Mutating a nanobody against a putative uroporphyrin-III c-methyltransferase

The target is a putative uroporphyrin-III c-methyltransferase from Sinorhizobium.

Target sequence: MITSPYVFNYGSQGTMWTSGKISEKDVKLKRAYESPTDSDGKRILVDRLWPRGIRKTDAAIDHWATELAPSTELRKWFAHDPSLWEEFRRRYAAEIEAHREELDRLHDLALIDPITLVYAARDETHNDAVVLREFLLAHR

Starting nanobody, numbered sequentially along the chain: QVQLQESGGGLVQAGGSLRLSCAASGSISDDDDVTWYRQAPGKQREWVATMLDDGQTFYASSVEGRFTLSRDNAKNTVYLQMNSLKPEDTAVYYCNLDDEDDDYWGQGTQVTVSS

This is the structural model for those sequences.
Amino acid sequence: MITSPYVFNYGSQGTMWTSGKISEKDVKLKRAYESPTDSDGKRILVDRLWPRGIRKTDAAIDHWATELAPSTELRKWFAHDPSLWEEFRRRYAAEIEAHREELDRLHDLALIDPITLVYAARDETHNDAVVLREFLLAHR
Amino acid sequence: QVQLQESGGGLVQAGGSLRLSCAASGSISDDDDVTWYRQAPGKQREWVATMLDDGQTFYASSVEGRFTLSRDNAKNTVYLQMNSLKPEDTAVYYCNLDDEDDDYWGQGTQVTVSS
Repeated sequence: MITSPYVFNYGSQGTMWTSGKISEKDVKLKRAYESPTDSDGKRILVDRLWPRGIRKTDAAIDHWATELAPSTELRKWFAHDPSLWEEFRRRYAAEIEAHREELDRLHDLALIDPITLVYAARDETHNDAVVLREFLLAHR
Repeated sequence: QVQLQESGGGLVQAGGSLRLSCAASGSISDDDDVTWYRQAPGKQREWVATMLDDGQTFYASSVEGRFTLSRDNAKNTVYLQMNSLKPEDTAVYYCNLDDEDDDYWGQGTQVTVSS
């Protein structure tokens, strides 16, 4: 019983749920205007609009996740107004859920190696990348 | 004001090709990215491809390798060449100019791919 492979394997399975969950260090945020570094891992652009003034060859963007970006209507309604932040988070959450398959893909990437969500906004605390990171960290 | 007109849609058999055109009534400005979206009945509008103002192109994974963007600046027109069409590509295709200040849409052109 004590030396049973089945008992050992089941004991080890207690770590599978922890290995299937990403941590804060696995999902980074970086403004598109900061220089890419090797520690960024896979760089995922999460804005609907490409950052102005940045060439594709300089951006080191591995994937443009336009399906996970806020809709044009939501982006323009929010207009970077912090007083709308909680409602923006709620509305954007609903949009993210419509693209569960793409969210799951990003989550799976972060399980293997850290990823960096790249965004253009000047407000580093009230932007789409912050919300998306929260969803990835809470995701199962 | 800019007005957009899509054309080139139609009925085609699977494996066939179509070329969509997005013609603008005004100049497409240096700041405008031209994006194609599509919407099938009962589904959300889906991003297809974007051409940046500097000519760089990006494609959704579902169409990459089959669809190609090009531009004719003299005609103020962006083209979407669609090859190896599948029934899943059936949708109304819209072109869009979006920047920080303006959001212009065409009326759409129907693409129907029969099996």

All structures and outcomes here are computed predictions, and none has been checked by experiment.

The first mutant changes the binder's glutamate 100, in CDR3, to aspartate. Per the model, recognition of the target probably stays about the same. Glu100 only grazes the target's Leu49, Arg75 and Lys76, while the shorter Asp100 forms a salt bridge with Arg75. The new pairing brings no evident advantage, and the starting design remains the incumbent, the best design so far.

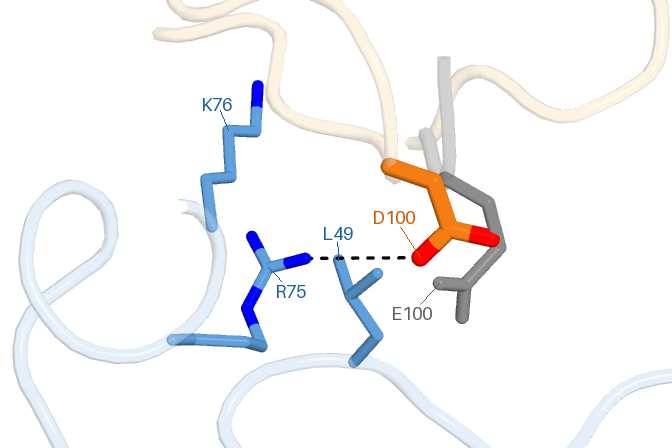
Glutamate 100 to aspartate, with the old side chain in gray, the new one in orange and the target's Leu49, Arg75 and Lys76 in blue. Throughout, dashed lines are the polar contacts of just the one model drawn; the text follows the consensus of the predictions, so the two can differ.

Bearing two CDR2 mutations, glutamine 56 to leucine and phenylalanine 58 to proline, the binder is predicted to bind far less strongly. In the incumbent, Gln56 lies against the target's Arg55 and Lys56 and hydrogen-bonds to the Lys56 backbone, while Phe58 rests on Trp50, Lys56 and Trp64. The mutant cannot be placed reliably on the target. Leucine cannot make a side-chain hydrogen bond, and proline shrinks the packing surface and constrains the backbone, so either could be responsible.

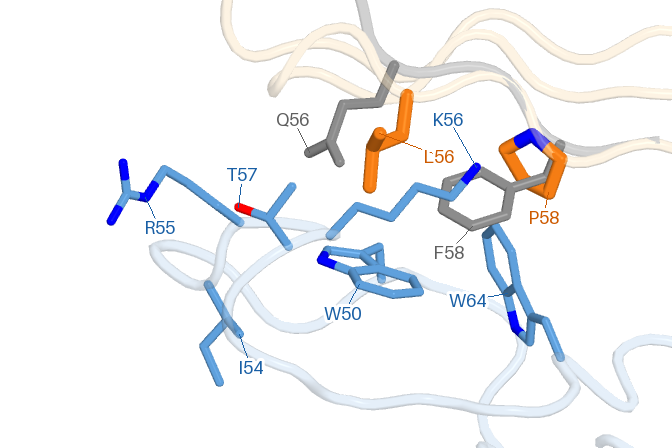
Glutamine 56 to leucine and phenylalanine 58 to proline, overlaid on the earlier pose near the target's Trp50, Arg55, Lys56 and Trp64.

With aspartate 99 in CDR3 changed to tryptophan, predicted binding falls far below the incumbent's. Asp99 makes only glancing contact with the target's Leu49, Arg75 and Lys76, yet the mutant has no dependable binding mode. Those light contacts do not explain so large a loss, though a bulky ring might distort the loop.

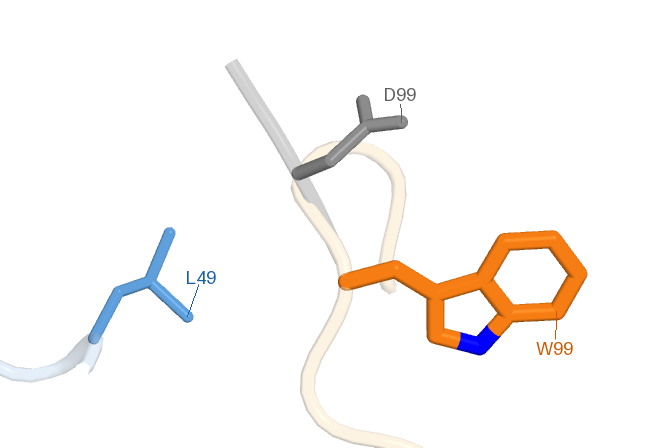
Aspartate 99 to tryptophan, with the target's Leu49.

The computed effect of phenylalanine 58 to asparagine is strongly negative. The CDR2 ring that covers the target's Trp50, Lys56 and Trp64 gives way to a small polar amide, and the complex becomes uncertain. Tryptophan rings and a lysine's aliphatic stem offer a largely nonpolar surface, which asparagine presumably covers poorly.

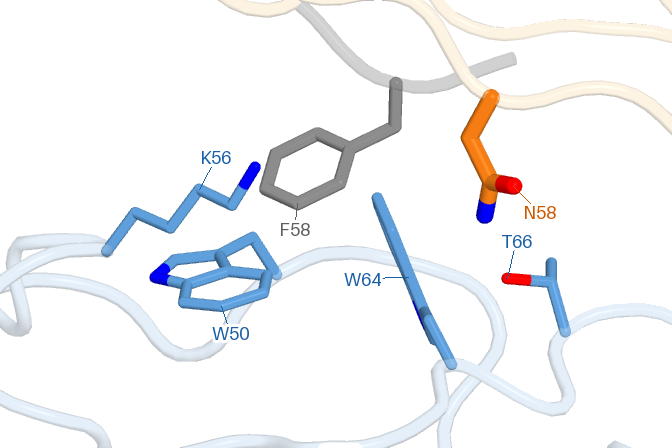
Phenylalanine 58 to asparagine, with the target's Trp50, Lys56, Trp64 and Thr66.

According to the model, phenylalanine 58 to methionine probably enhances recognition. Met58 packs against the same target residues, Trp50, Lys56 and Trp64, and its flexible hydrophobic chain may fit them better than a rigid ring.

Other contacts shift too. In the binder's framework, Gln44 meets the target's His99 and the Trp47 backbone hydrogen-bonds to Glu67, while Tyr37 loses its hydrogen bond to Arg48. The target's Lys76 gains a hydrogen bond with the binder's Asp101 backbone, but gives up one with the Asp102 backbone and its salt bridge with Asp98. The Met58 mutant becomes the incumbent.

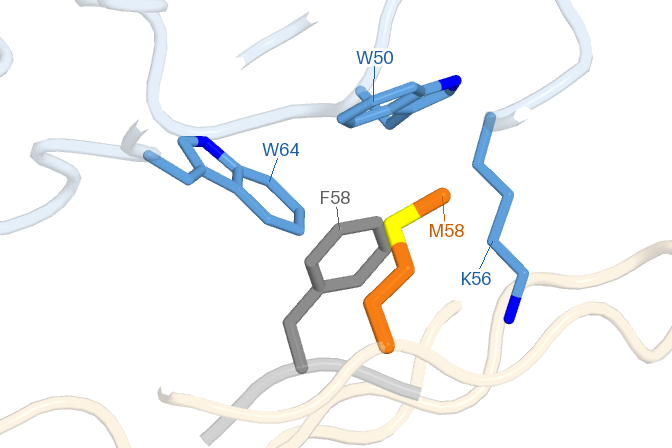
Phenylalanine 58 to methionine, with the target's Trp50, Lys56 and Trp64.

Carrying threonine 57 to aspartate in CDR2, the binder is expected to bind with about unchanged strength. The Thr57 backbone hydrogen-bonds to the target's Lys56, whereas Asp57 only brushes that residue. The binder's Gln56 gains a hydrogen bond to the backbone of the target's Ile54, and Asp102 loses a salt bridge with the target's Lys76. These changes may offset each other, and Thr57 stays.

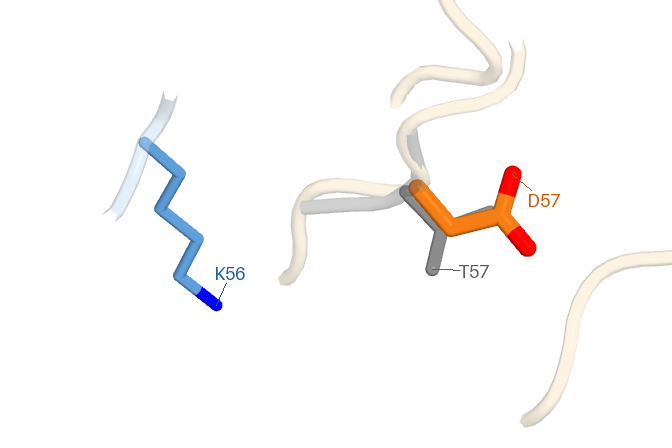
Threonine 57 to aspartate, with the target's Lys56.

Predicted binding by the threonine 57 to lysine mutant resembles that of the incumbent. Again the backbone hydrogen bond to the target's Lys56 fades to a light touch. Since opposite charges fare alike, this side chain seems to matter little, and the incumbent stands.

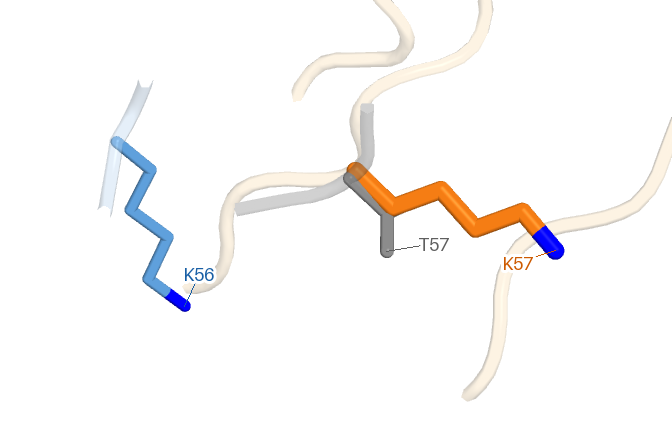
Threonine 57 to lysine, with the target's Lys56.

The modelled effect of glutamate 100 to aspartate, now alongside Met58, is neutral. Here the Glu100 backbone hydrogen-bonds to the target's Arg75, while Asp100 merely skirts Leu49, Arg75 and Lys76. The salt bridge from the binder's Asp102 to Lys76 also disappears. Either acid appears acceptable at position 100, and glutamate is kept.

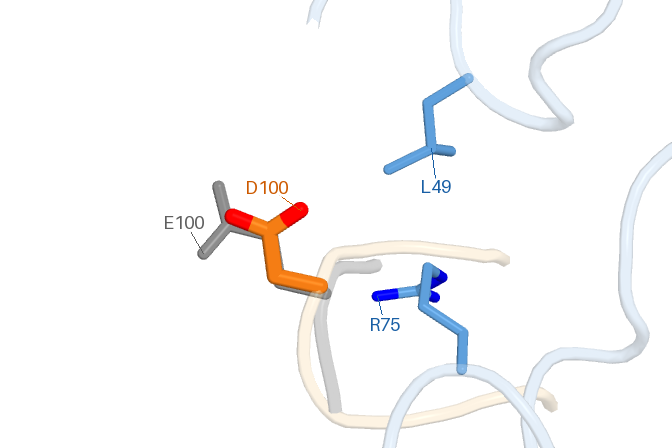
Glutamate 100 to aspartate, with the target's Leu49 and Arg75.

Per the model, leucine 52 to phenylalanine in CDR2, together with aspartate 98 to arginine in CDR3, probably impairs recognition severely. In the incumbent, Leu52 leans on the target's Trp50, and Asp98 pairs with Arg48 while lying against Leu49. No convincing complex emerges for the mutant. Arg98 could repel the target's Arg48, and Phe52 could crowd Trp50, but this mutant cannot separate the two.

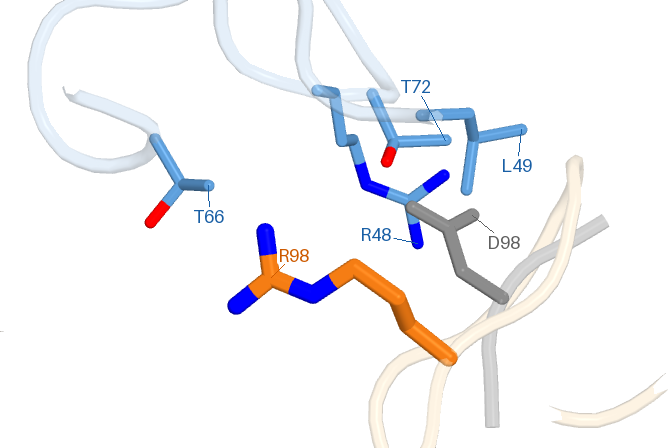
Aspartate 98 to arginine, with the target's Arg48, Leu49, Thr66 and Thr72.

With aspartate 33 to glycine in CDR1 and asparagine 96 to tyrosine in CDR3, the binder is predicted to bind much more weakly. Asp33 forms a salt bridge with the target's Arg52, and Asn96 sits at the fringe of Arg48. The mutant's position on the target is unresolved. Removing the charge and adding a large ring are both plausible causes.

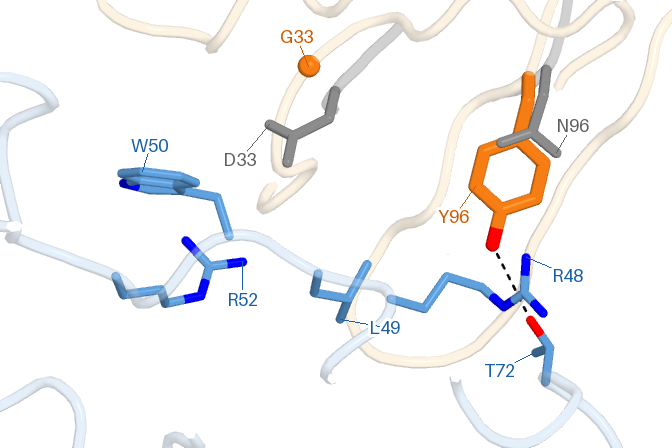
Aspartate 33 to glycine and asparagine 96 to tyrosine, with the target's Arg48, Leu49, Trp50 and Arg52.

When aspartate 98 becomes alanine and aspartate 103 becomes glutamate, both in CDR3, computed binding surpasses the incumbent's. Beforehand, both aspartates form salt bridges with the target's Arg48. Ala98 gives up that pairing and retains only faint contact with Leu49. The longer Glu103 keeps its bridge and also reaches the target's Thr72, packing against it and forming a hydrogen bond. Extra reach or less crowding of negative charge may help, but neither mutation can be credited alone. Both join Met58 in the new incumbent.

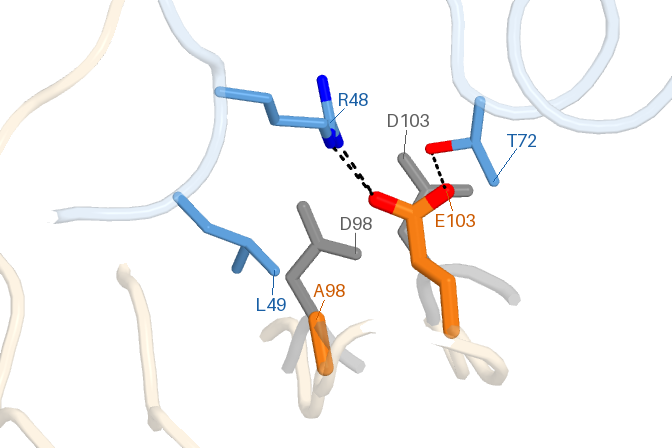
Aspartate 98 to alanine and aspartate 103 to glutamate, with the target's Arg48, Leu49 and Thr72.

The predicted effect of aspartate 33 to glycine alone is negative. Gly33 makes no lasting contact with the target, so the salt bridge to Arg52 is gone, and the binder's Asp53 loses its bridge to that arginine as well. Asp33 may hold Arg52 where both CDR1 and CDR2 can engage it, and it is retained.

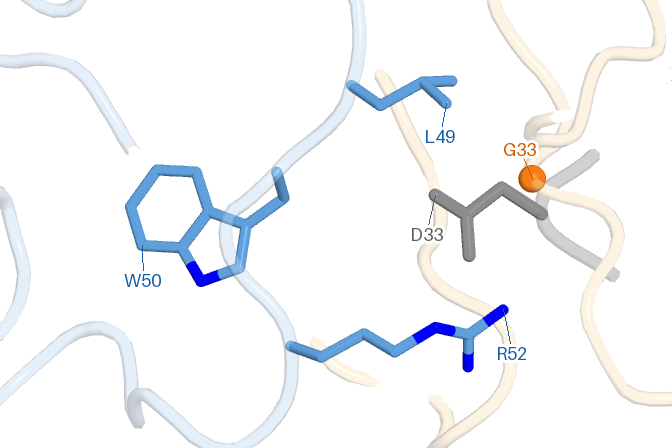
Aspartate 33 to glycine, with the target's Leu49, Trp50 and Arg52.

In the model, glutamate 103 to tyrosine probably weakens recognition greatly. Glu103 engages the target's Arg48 and Thr72, whereas the tyrosine mutant finds no well-defined position. A bulky, neutral ring seems a poor substitute at a site where both acids have been accommodated.

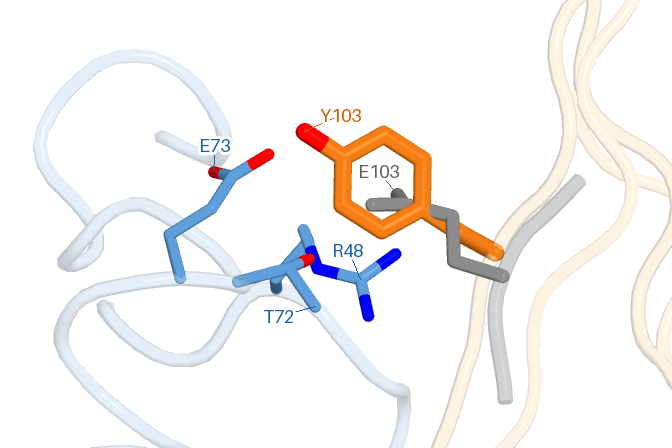
Glutamate 103 to tyrosine, with the target's Arg48, Thr72 and Glu73.

Bearing aspartate 53 to serine in CDR2, the binder is expected to bind about as strongly as before. A hydrogen bond from the serine hydroxyl replaces the salt bridge to the target's Arg52. A polar partner appears sufficient here, perhaps because the binder's Asp33 still supplies a charge. With no clear gain, Asp53 stays.

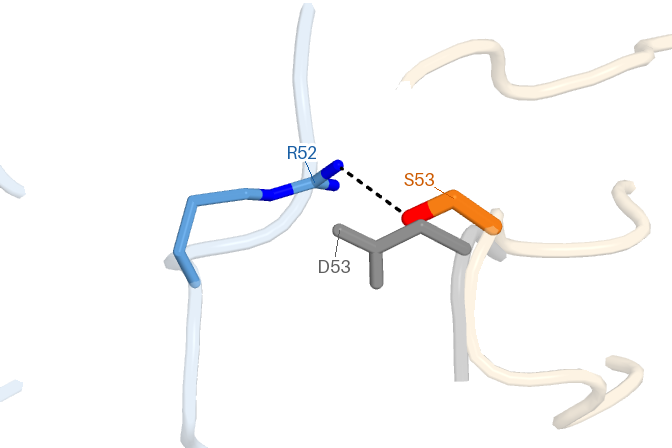
Aspartate 53 to serine, with the target's Arg52.

Modelled binding by the threonine 50 to valine mutant exceeds that of the incumbent. Both side chains at this CDR2 position rest against the target's Trp64. Valine has nearly the shape of threonine but carries a methyl in place of the hydroxyl, which probably suits the nonpolar ring better. Elsewhere, the binder's Glu100 backbone gains a hydrogen bond to the target's Arg48, Glu103 loses its salt bridge to Arg48, and the Trp47 backbone loses its hydrogen bond to Glu67. Val50 is carried into the new incumbent.

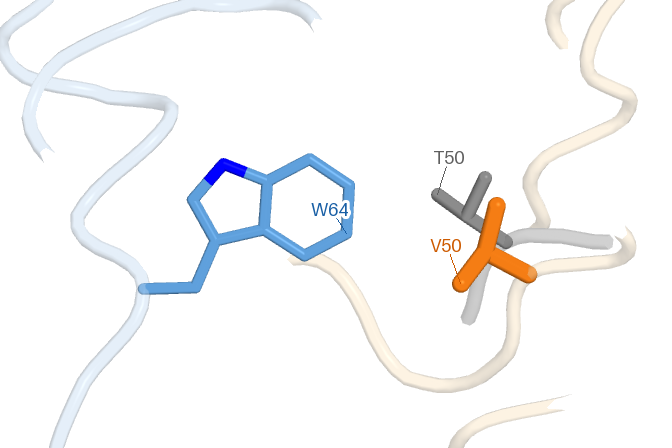
Threonine 50 to valine, with the target's Trp64.

The computed effect of leucine 52 to phenylalanine alone is strongly negative. Leu52 fits against the target's Trp50, but with Phe52 no trustworthy arrangement is found. Both residues are hydrophobic, so size or shape is the likely problem. This mutation could also account for the earlier loss alongside Arg98, leaving that arginine's own effect unknown.

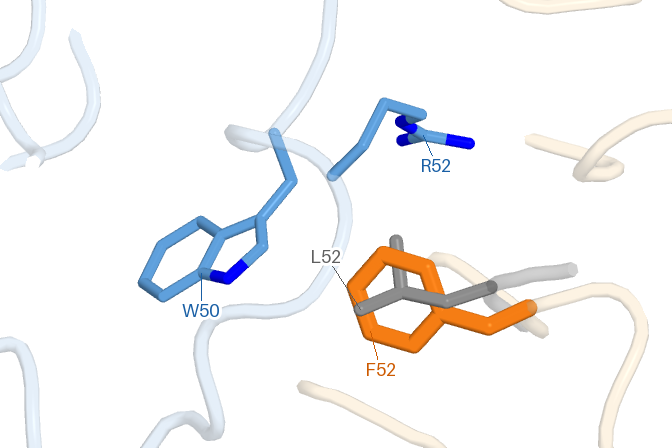
Leucine 52 to phenylalanine, overlaid on the earlier pose near the target's Trp50 and Arg52.

Per the model, changing both aspartate 99 and aspartate 102 in CDR3 to arginine probably impairs recognition severely. The Asp99 backbone hydrogen-bonds to the target's Arg48, and Asp102 pairs with Lys76. Arg99 has no stable contact, Arg102 only grazes Arg75, and the binder's Glu100 loses its hold on Arg48, Leu49 and Arg75. New contacts from the binder's Asp31, Asp54 and Glu103 to the target's Arg52, Arg55 and Arg48, respectively, do not compensate. Repulsion from this basic surface is a likely cause, though the share of each mutation is unknown.

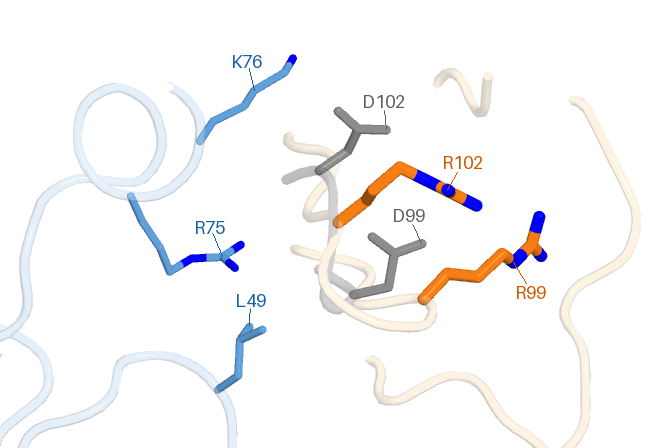
Aspartates 99 and 102 to arginine, with the target's Leu49, Arg75 and Lys76.

The best design overall therefore carries Val50, Met58, Ala98 and Glu103. Its interface is modelled with confidence, and it is predicted to bind far better than the starting nanobody.

Final sequence: QVQLQESGGGLVQAGGSLRLSCAASGSISDDDDVTWYRQAPGKQREWVAVMLDDGQTMYASSVEGRFTLSRDNAKNTVYLQMNSLKPEDTAVYYCNLADEDDEYWGQGTQVTVSS

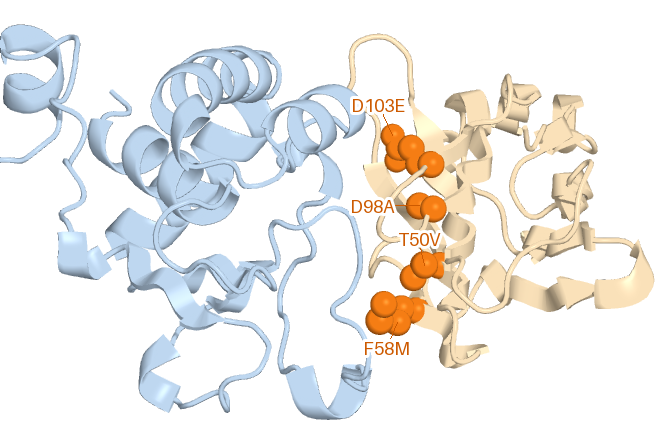
The final complex, with the target in pale blue, the binder in pale orange and the side chains that differ from the start as orange spheres.

Against this target, the predictions favor well-fitted hydrophobic side chains in CDR2, flanked by acidic ones. The target's Trp50 and Trp64 are best covered by the binder's Val50, Leu52 and Met58, with framework Trp47 alongside. Asparagine at binder position 58 and phenylalanine at 52 are to be avoided. Gln56 and the Thr57 backbone engage the target's Lys56, although position 57 tolerates either charge.

The target's Arg52 favors an acid at binder position 33, while serine suffices at 53. The target's Arg48, Arg75 and Lys76 suit the acidic CDR3 stretch from Asp99 to Glu103, which works largely through backbone hydrogen bonds, with Asp102 pairing with Lys76 and Glu103 reaching Thr72. Not every acid is needed, since alanine serves at position 98 alongside Glu103. The predictions disfavor tryptophan at 99, tyrosine at 103 and arginines placed together at 99 and 102.